# Fitting a nanobody to a GFA family protein

The site on this GFA family protein from Pseudomonadota posed a problem of shape. Its loops, strands and helices presented prolines, methionines and aromatic rings, with few charged groups to hold. A binder had to cover that uneven, largely nonpolar surface without crowding it. All structures and binding outcomes described here came from computation, and none was measured.

Target sequence: MCGQVKLRVSKPPVITGACHCTGCQKLSASAFSLTAIIPADGVEVIGQTAIGALHGESKYEYCPNCLNWLLTRPAGMPFANVRPTMFDVPAWSTPFMETCVEERLPWARTSAKHSFPKYPAADQYGPLMAEYAAQAG

Starting nanobody: QVKLQESGGGLVQPGGSLRLSCASSVPLSSFFFLGWYRQAPGKQRELVAGILGETRTDYADSVKGRFTISRDDAKNTVFLQMNSLTTEDTAVYYCNANSVEGGRPISYWGQGTQVTVSS

Predicted structure:
């Protein structure tokens, strides 16, 4: 928002999603958070981020001036989870899946193709990513 | 308990080839990412090659065209075929697998296998 920290994306998302958990509602001040998972070497951060909010072992990166939540970097993984709304009208802002729908605000609905009360099973992520990639063509 | 065990490293002349193997104690379908990293002395560990979501492969620019990652689900094994090796490829190579379990991202690593390219 303020321009002190900018994100540049050079690779397509692996998958997109919305999380309805009450933690994400609070962090985003919204009905859900939006995420695009992008290979880490396809995300460039220009400027200095601040680390805030603890949610598990992930580090939440914010702009220290305007406090916009920009991205999260899962530890030990070659991915960055970016906020699609930090970019101008990205085609990939639409959530493909939604998680924690058992916690959603009753009026909050998305166009996500897959909905989970909590989370996908571990062996479902691979097929979900494959399905996402096929439709992005 | 998930275990990843690398094999196939060793000493090879420049221009030679090696094939690294990584055996998983669980089915490969448990992971959304399977990859090989390497770490040369005094350098940071870097991603060499990965398989994302079962079919998408990605390679570091320095190894494109020379290295090939593949998987054999029946054997629970990931491979890295390394051709046209140079001394710049000398490093410890690590197998990596990533999963999401109960919404929590988890990264698994092998012990590493030494690859030395020397004339």
């Amino acid at each position: 928002m303020c321009g002190q920290v900018k994100l540049r994306v050079s690779k397509p998302p692996v998958i997109t999603g919305a999380c309805h958990c009450t933690g994400c509602q609070k962090l985003s001040a919204s009905a859900f958070s939006l995420t695009a998972i992008i290979p880490a070497d396809g995300v460039e951060v220009i400027g200095q981020t601040a680390i805030g909010a603890l949610h598990g072992e992930s580090k939440y990166e914010y702009c220290p001036n305007c406090l916009n939540w920009l991205l999260t970097r899962p530890a030990g993984m070659p991915f960055a989870n970016v906020r699609p709304t930090m970019f101008d009208v990205p085609a990939w802002s639409t959530p493909f899946m939604e998680t924690c729908v058992e916690e959603r605000l009753p009026w909050a609905r998305t166009s996500a193709k897959h909905s989970f009360p909590k989370y996908p099973a571990a062996d479902q992520y691979g097929p979900l990513m494959a399905e996402y990639a096929a439709q992005a063509g | 308990q998930v275990k990843l065990q690398e094999s196939g490293g060793g000493l090879v002349q420049p221009g030679g080839s090696l094939r690294l193997s990584c055996a998983s104690s669980v089915p490969l379908s448990s992971f959304f990412f399977l990859g090989w990293y390497r770490q040369a002395p005094g350098k940071q560990r870097e991603l060499v090659a990965g398989i994302l979501g079962e079919t998408r492969t990605d390679y570091a620019d320095s190894v494109k065209g020379r290295f090939t990652i593949s998987r054999d689900d029946a054997k629970n094994t990931v491979f890295l075929q390394m051709n046209s090796l140079t001394t710049e490829d000398t490093a410890v190579y690590y197998c990596n697998a990533n999963s999401v379990e109960g919404g929590r991202p988890i990264s698994y690593w092998g012990q590493g296998t030494q690859v030395t390219v020397s004339s």

Residues are numbered sequentially along each chain, with no antibody numbering scheme. Every mutation was made in the nanobody, and each mutant was compared with its parent, the best design up to that point.

## Glycine 53 to leucine, arginine 56 to tyrosine

In CDR2, Gly53 grazed the target's Gly126 and Met129, while Arg56 lay lightly against Lys11 through Val14 and Pro39. The mutant's affinity was estimated to be lower than the parent's. It had no reliable pose, so neither mutation could be singled out.

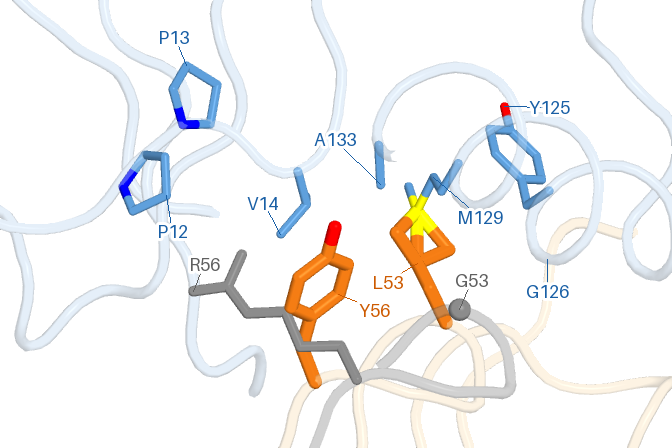
Glycine 53 to leucine and arginine 56 to tyrosine near Pro12, Val14, Gly126 and Met129, with old side chains gray, new ones orange and target residues blue. In every panel, a dashed line is a polar contact in that particular model; the discussion ignores those that don't recur across predictions.

## Serine 30 to glycine

Ser30, in CDR1, just brushed the target's Ala122. Engineered into the parent, glycine was predicted to preserve binding. It skimmed Ala122 and Asp123, suggesting that the serine hydroxyl had contributed little.

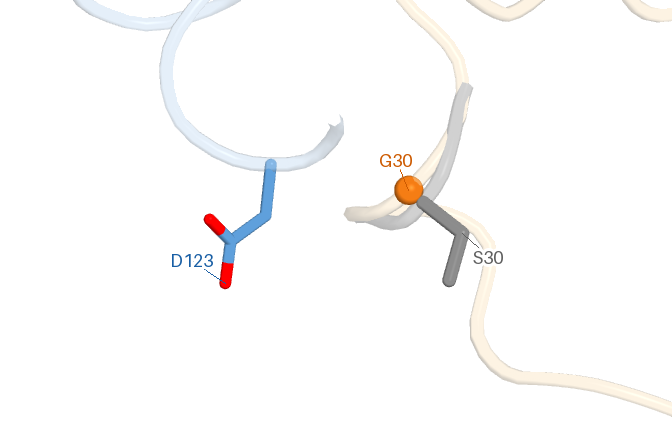
Serine 30 to glycine beside the target's Asp123.

## Serine 99 to phenylalanine, glycine 103 to leucine

These CDR3 residues made glancing contact with the target, Ser99 at Met77 and Gly103 at Tyr119. After both were enlarged, the computed affinity was lower. No dependable pose emerged, leaving the cause unresolved.

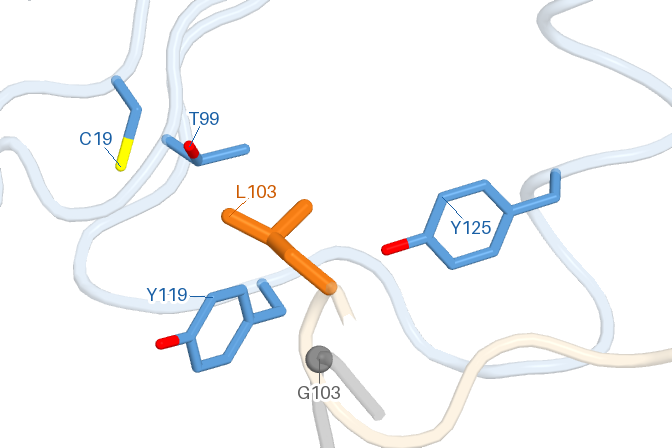
Glycine 103 to leucine near the target's Tyr119 and Tyr125, with the mutant laid onto the parent's pose.

## Glutamate 101 to valine

Glu101, in CDR3, only just reached the target's Ala122. Valine there had a neutral influence on predicted binding. It found no steady partner, so the charge seemed dispensable. Elsewhere, the nanobody's Leu52 and Trp109 gained contacts and Glu54 lost one.

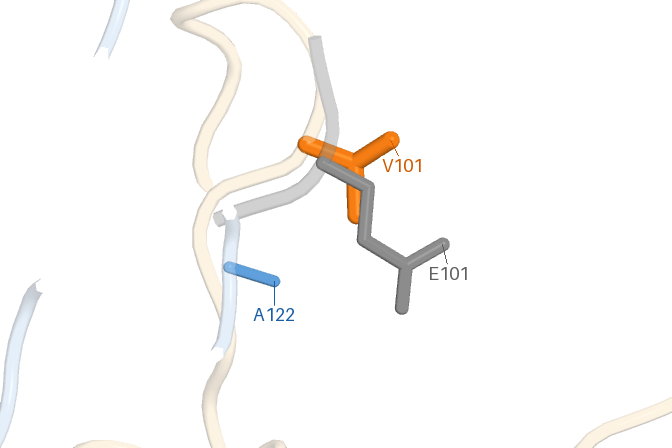
Glutamate 101 to valine near the target's Ala122.

## Phenylalanine 32 to leucine, glycine 53 to valine

Phe32, in CDR1, rested on the target's Met77, Phe79 and Met129, and Gly53 lay close to Gly126 and Met129. Affinity was estimated to fall below the parent's. The pose was uncertain, and either the lost ring or the added bulk at 53 could have been responsible.

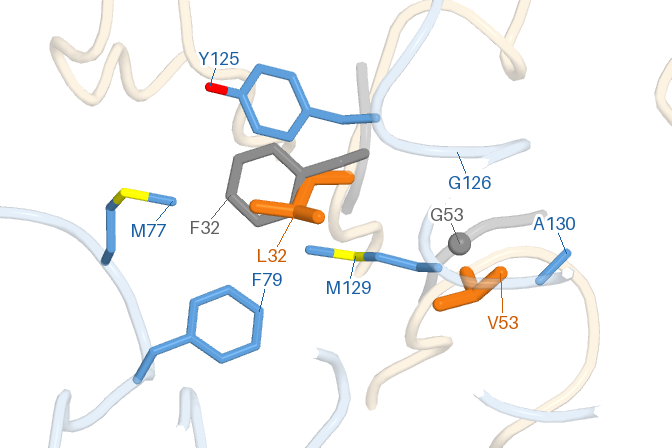
Phenylalanine 32 to leucine and glycine 53 to valine near the target's Met77, Phe79, Gly126 and Met129.

## Leucine 52 to tryptophan

Leu52, in CDR2, leaned on the target's Phe79. Placed in the parent, tryptophan was predicted to tighten binding greatly, and this mutant became the new parent.

The indole spanned Val14, Pro39, Pro78 and Phe79, apparently filling a nonpolar patch too broad for leucine. The nanobody's Arg56 now lay on Pro12 and hydrogen-bonded to the backbone of Pro12 and Pro13. These gains seemed to outweigh the contacts that its Phe32 and Asn98 lost with Met77, and Phe33 with Phe79.

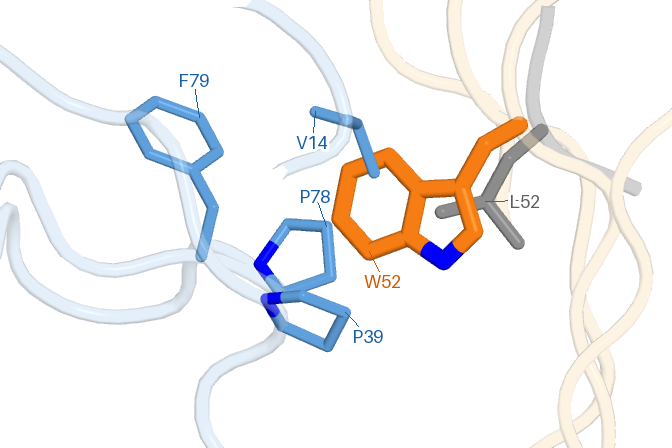
Leucine 52 to tryptophan among the target's Val14, Pro39, Pro78 and Phe79.

## Glutamate 54 to leucine, valine 100 to methionine

Glu54, in CDR2, sat against the target's helical Gly126, and Val100, in CDR3, against Tyr125. With the two mutations, modelled affinity was higher, and both were carried forward.

Leu54 covered Gly126, Pro127 and Ala130, while Met100 stayed on Tyr125. That stretch of helix offered no charged partner for a carboxylate, so leucine plausibly suited it better, although neither mutation was tested alone.

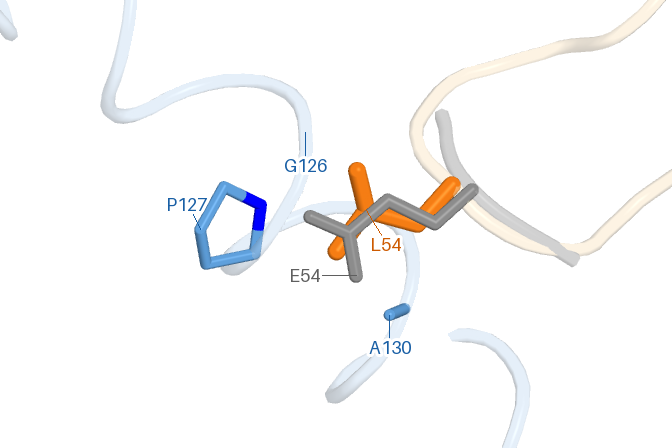
Glutamate 54 to leucine against the target's Gly126, Pro127 and Ala130.

## Proline 105 to tyrosine

Pro105, in CDR3, lay on the target's Met77 and Phe79. Tyrosine had essentially no influence on predicted binding and was not retained. It kept both contacts, reached Pro74 and hydrogen-bonded to Asn81. Meanwhile the nanobody's Asn98 traded Pro78 for Met77 and Ser107 left Met77, which may have offset the gains.

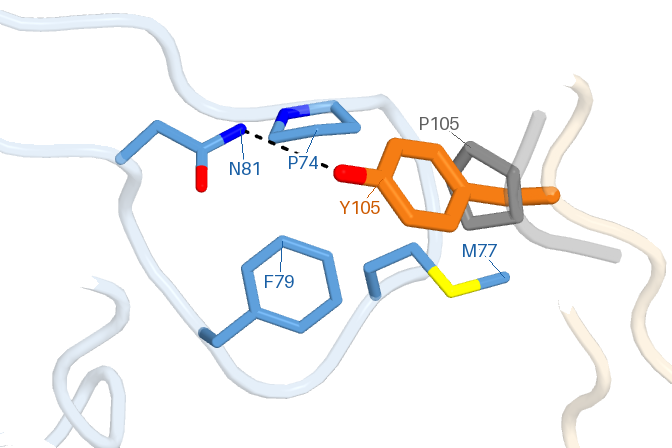
Proline 105 to tyrosine near the target's Pro74, Met77, Phe79 and Asn81.

## Phenylalanine 32 to isoleucine, serine 107 to leucine

Phe32 bridged the target's Phe79 and Met129, and Ser107, in CDR3, touched Met77. This mutant's estimated affinity was lower than the parent's.

Ile32 contacted Tyr125 and Met129 but no longer Phe79, Leu107 reached Gly76 as well as Met77, and Leu54 slipped off Pro127. Lost ring-to-ring packing would fit both replacements of Phe32, but each came with a second mutation.

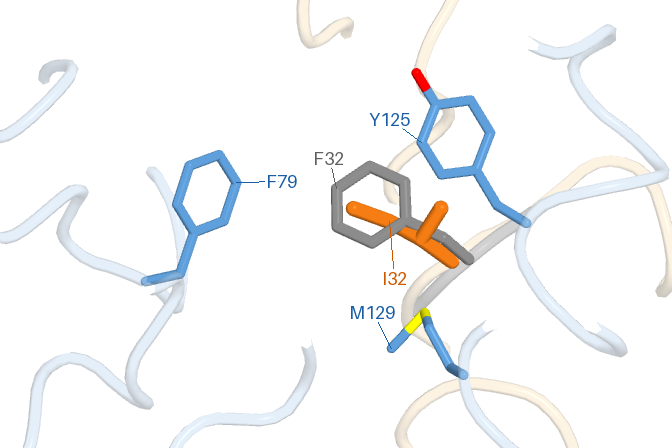
Phenylalanine 32 to isoleucine near the target's Phe79, Tyr125 and Met129.

## Aspartate 58 to glutamate, glutamate 101 to histidine

Asp58, in CDR2, skirted the target's Lys11 and Pro39, and Glu101 grazed Ala122. Introduced together, the mutations were expected to leave binding about unchanged.

Glu58 formed a salt bridge with Lys11 but also approached the like charge of Asp41, and the nanobody's Arg56 left Pro39. Gain and cost may have cancelled. His101 remained marginal.

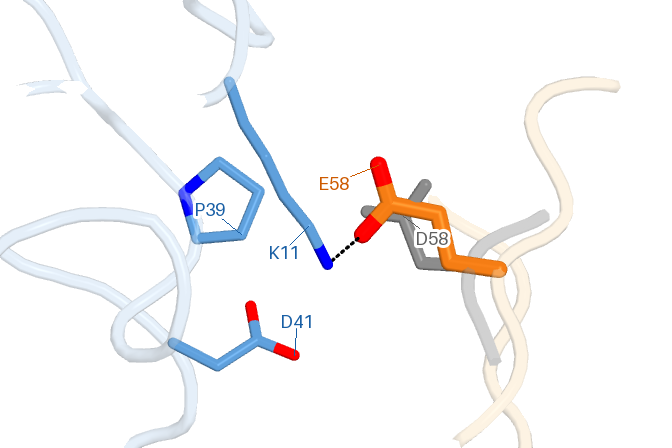
Aspartate 58 to glutamate near the target's Lys11, Pro39 and Asp41.

## Glycine 53 to lysine

Gly53 still lay just within reach of the target's Gly126 and Met129. After this single mutation, predicted affinity was far lower, and no credible pose was found.

Mutants carrying leucine, valine and now lysine here had all fared poorly, though only lysine was tested alone. The likeliest reading was that the helix left no room for a side chain, or that CDR2 needed a backbone conformation peculiar to glycine.

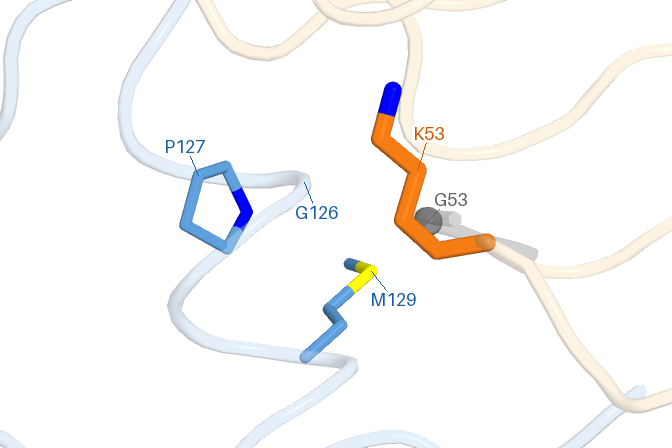
Glycine 53 to lysine near the target's Gly126, Pro127 and Met129.

## Serine 30 to arginine, methionine 100 to isoleucine

Ser30 brushed the target's Ala122, and Met100 rested on Tyr125. The pair had a neutral influence on computed binding, and the parent stood. Arg30 remained peripheral and Ile100 kept the Tyr125 contact, suggesting that the ring accepted more than one aliphatic shape.

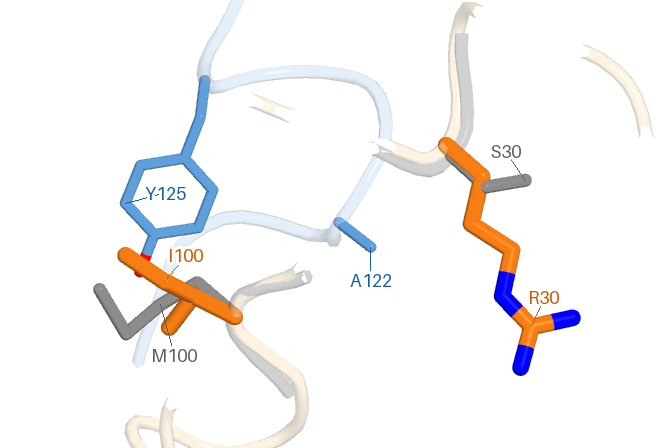
Serine 30 to arginine and methionine 100 to isoleucine beside the target's Ala122 and Tyr125.

## Serine 30 to isoleucine, asparagine 98 to valine

Ser30 had only its faint contact with the target's Ala122, while Asn98, in CDR3, lay on Pro78. The mutant's affinity was estimated to exceed the parent's, and it became the new parent.

Val98 covered both Met77 and Pro78, whereas Ile30 merely skimmed Ala122 and Asp123. The nanobody's Phe32 gained Ile37 and Tyr125, and Leu54 lost Ala130. Replacing a polar amide against a nonpolar loop seemed the likelier cause, since position 30 had appeared indifferent, but valine was never tested alone.

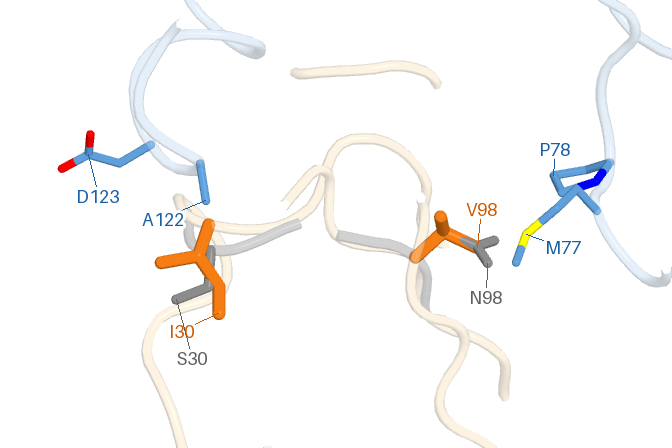
Serine 30 to isoleucine and asparagine 98 to valine near the target's Ala122, Asp123, Met77 and Pro78.

## Leucine 54 to tryptophan, arginine 56 to phenylalanine

Leu54 covered the target's Gly126 and Pro127. Arg56 lay along Pro12 and Val14 and hydrogen-bonded to the backbone of Pro12 and Pro13. Built into the parent, the two aromatics were predicted to loosen binding.

Trp54 kept only Gly126, and Phe56, which has no side-chain hydrogen-bond donor, only Val14. New contacts from the nanobody's Thr55 to Ala130 and Ala133, and a salt bridge from Asp58 to Lys11, apparently did not compensate.

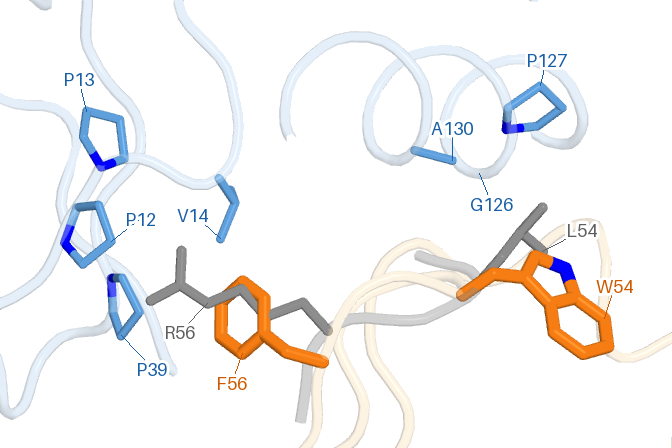
Leucine 54 to tryptophan and arginine 56 to phenylalanine near the target's Pro12, Pro13, Val14, Gly126 and Pro127.

## Arginine 56 to proline

Here only Arg56 was changed, with its hold on the target's Pro12, Pro13 and Val14. After the mutation, modelled affinity was lower.

Pro56 made no lasting contact, and Leu54 lost Pro127. Asp58 again paired with Lys11, though close to Asp41. Every mutant lacking Arg56 had fallen behind, consistent with a role for its guanidinium in binding backbone carbonyls, although proline may also have distorted CDR2.

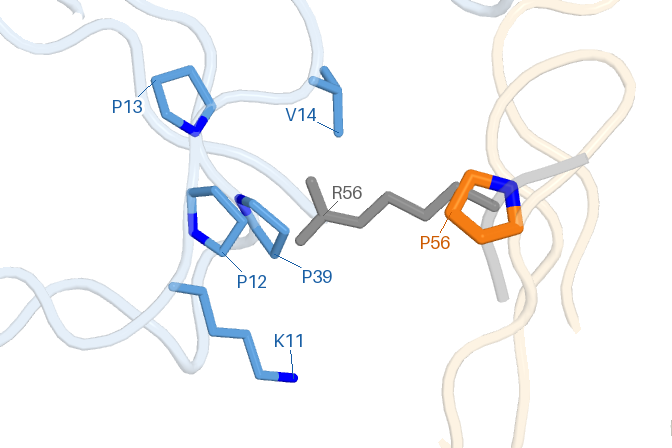
Arginine 56 to proline near the target's Lys11, Pro12, Pro13 and Val14.

## Phenylalanine 33 to asparagine, glycine 103 to leucine

Phe33, in CDR1, sat on the target's Pro78, and Gly103 grazed Tyr119 and Tyr125. Together the mutations strongly disfavored binding in the prediction.

Asn33 still touched Pro78, Leu103 settled on Tyr119, and the backbone of the nanobody's Gly102 hydrogen-bonded to Tyr125, while Leu54 lost Pro127. These contacts did not explain so large a drop. An amide may have been a poor substitute for the ring, but Leu103 had also appeared in an earlier weakened mutant.

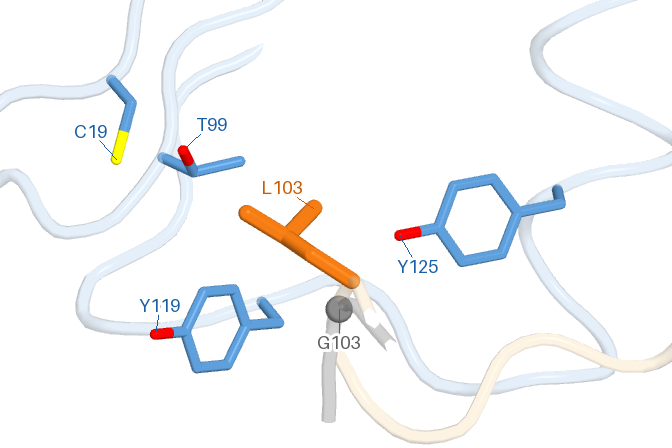
Glycine 103 to leucine near the target's Tyr119 and Tyr125.

## Tryptophan 52 to aspartate, leucine 54 to histidine

Trp52 spanned the target's Val14, Pro39, Pro78 and Phe79, and Leu54 covered Gly126 and Pro127. The mutant's affinity was estimated to be far below the parent's.

Asp52 touched Val14, Phe79 and Met129 but lost both prolines, and His54 exchanged Pro127 for Ala130. Elsewhere, the nanobody's Ile30, Phe33 and Asp58 gained contacts, and Pro105 left Phe79. Putting a carboxylate on the nonpolar patch was probably the main cost, given tryptophan's earlier effect, though histidine may have contributed.

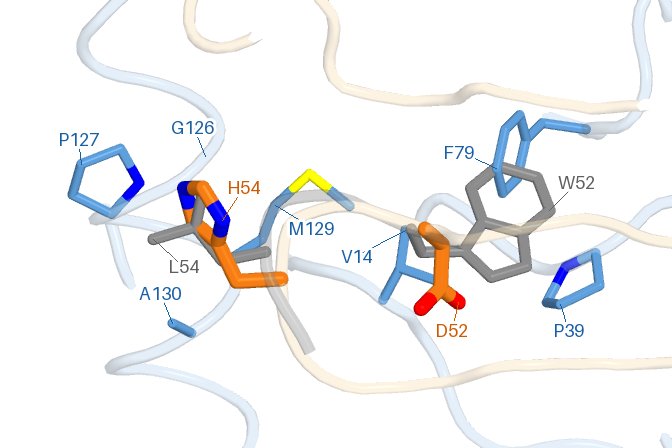
Tryptophan 52 to aspartate and leucine 54 to histidine near the target's Val14, Pro39, Phe79, Gly126 and Pro127.

## The design and its target

The best design carried Ile30, Trp52, Leu54, Val98 and Met100. Its interface was modelled with confidence, and its predicted binding was far better than the starting nanobody's.

Final nanobody: QVKLQESGGGLVQPGGSLRLSCASSVPLSIFFFLGWYRQAPGKQRELVAGIWGLTRTDYADSVKGRFTISRDDAKNTVFLQMNSLTTEDTAVYYCNAVSMEGGRPISYWGQGTQVTVSS

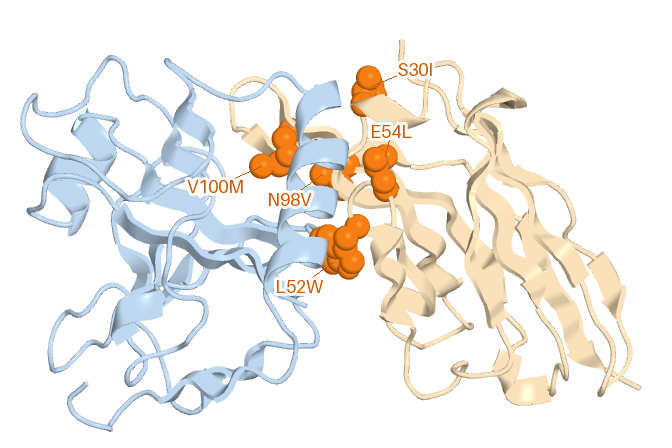
The whole final complex, with the target pale blue, the nanobody pale orange and side chains that differ from the start shown as orange spheres.

The predictions favored nonpolar coverage around the target's Met77, Pro78 and Phe79 and along its neighboring helix. The clearest preference was for tryptophan at nanobody position 52, spanning Val14, Pro39, Pro78 and Phe79. Beside it, they favored glycine at 53 and arginine at 56, facing the backbone of Pro12 and Pro13.

On evidence from paired mutations, they also favored phenylalanines at 32 and 33, leucine at 54 against Gly126 and Pro127, and valine at 98 on Met77 and Pro78. Methionine or isoleucine served at 100 against Tyr125. Pro105 and Ser107 completed the cover of Met77, while positions 30, 58, 101 and 105 tolerated the substitutions tried.

The predictions argued against a side chain at 53 and against losing Arg56, and less directly against charge at 52, polarity at 33 and bulk at 103. A salt bridge to the target's Lys11, with Asp41 close by, never accompanied a predicted gain.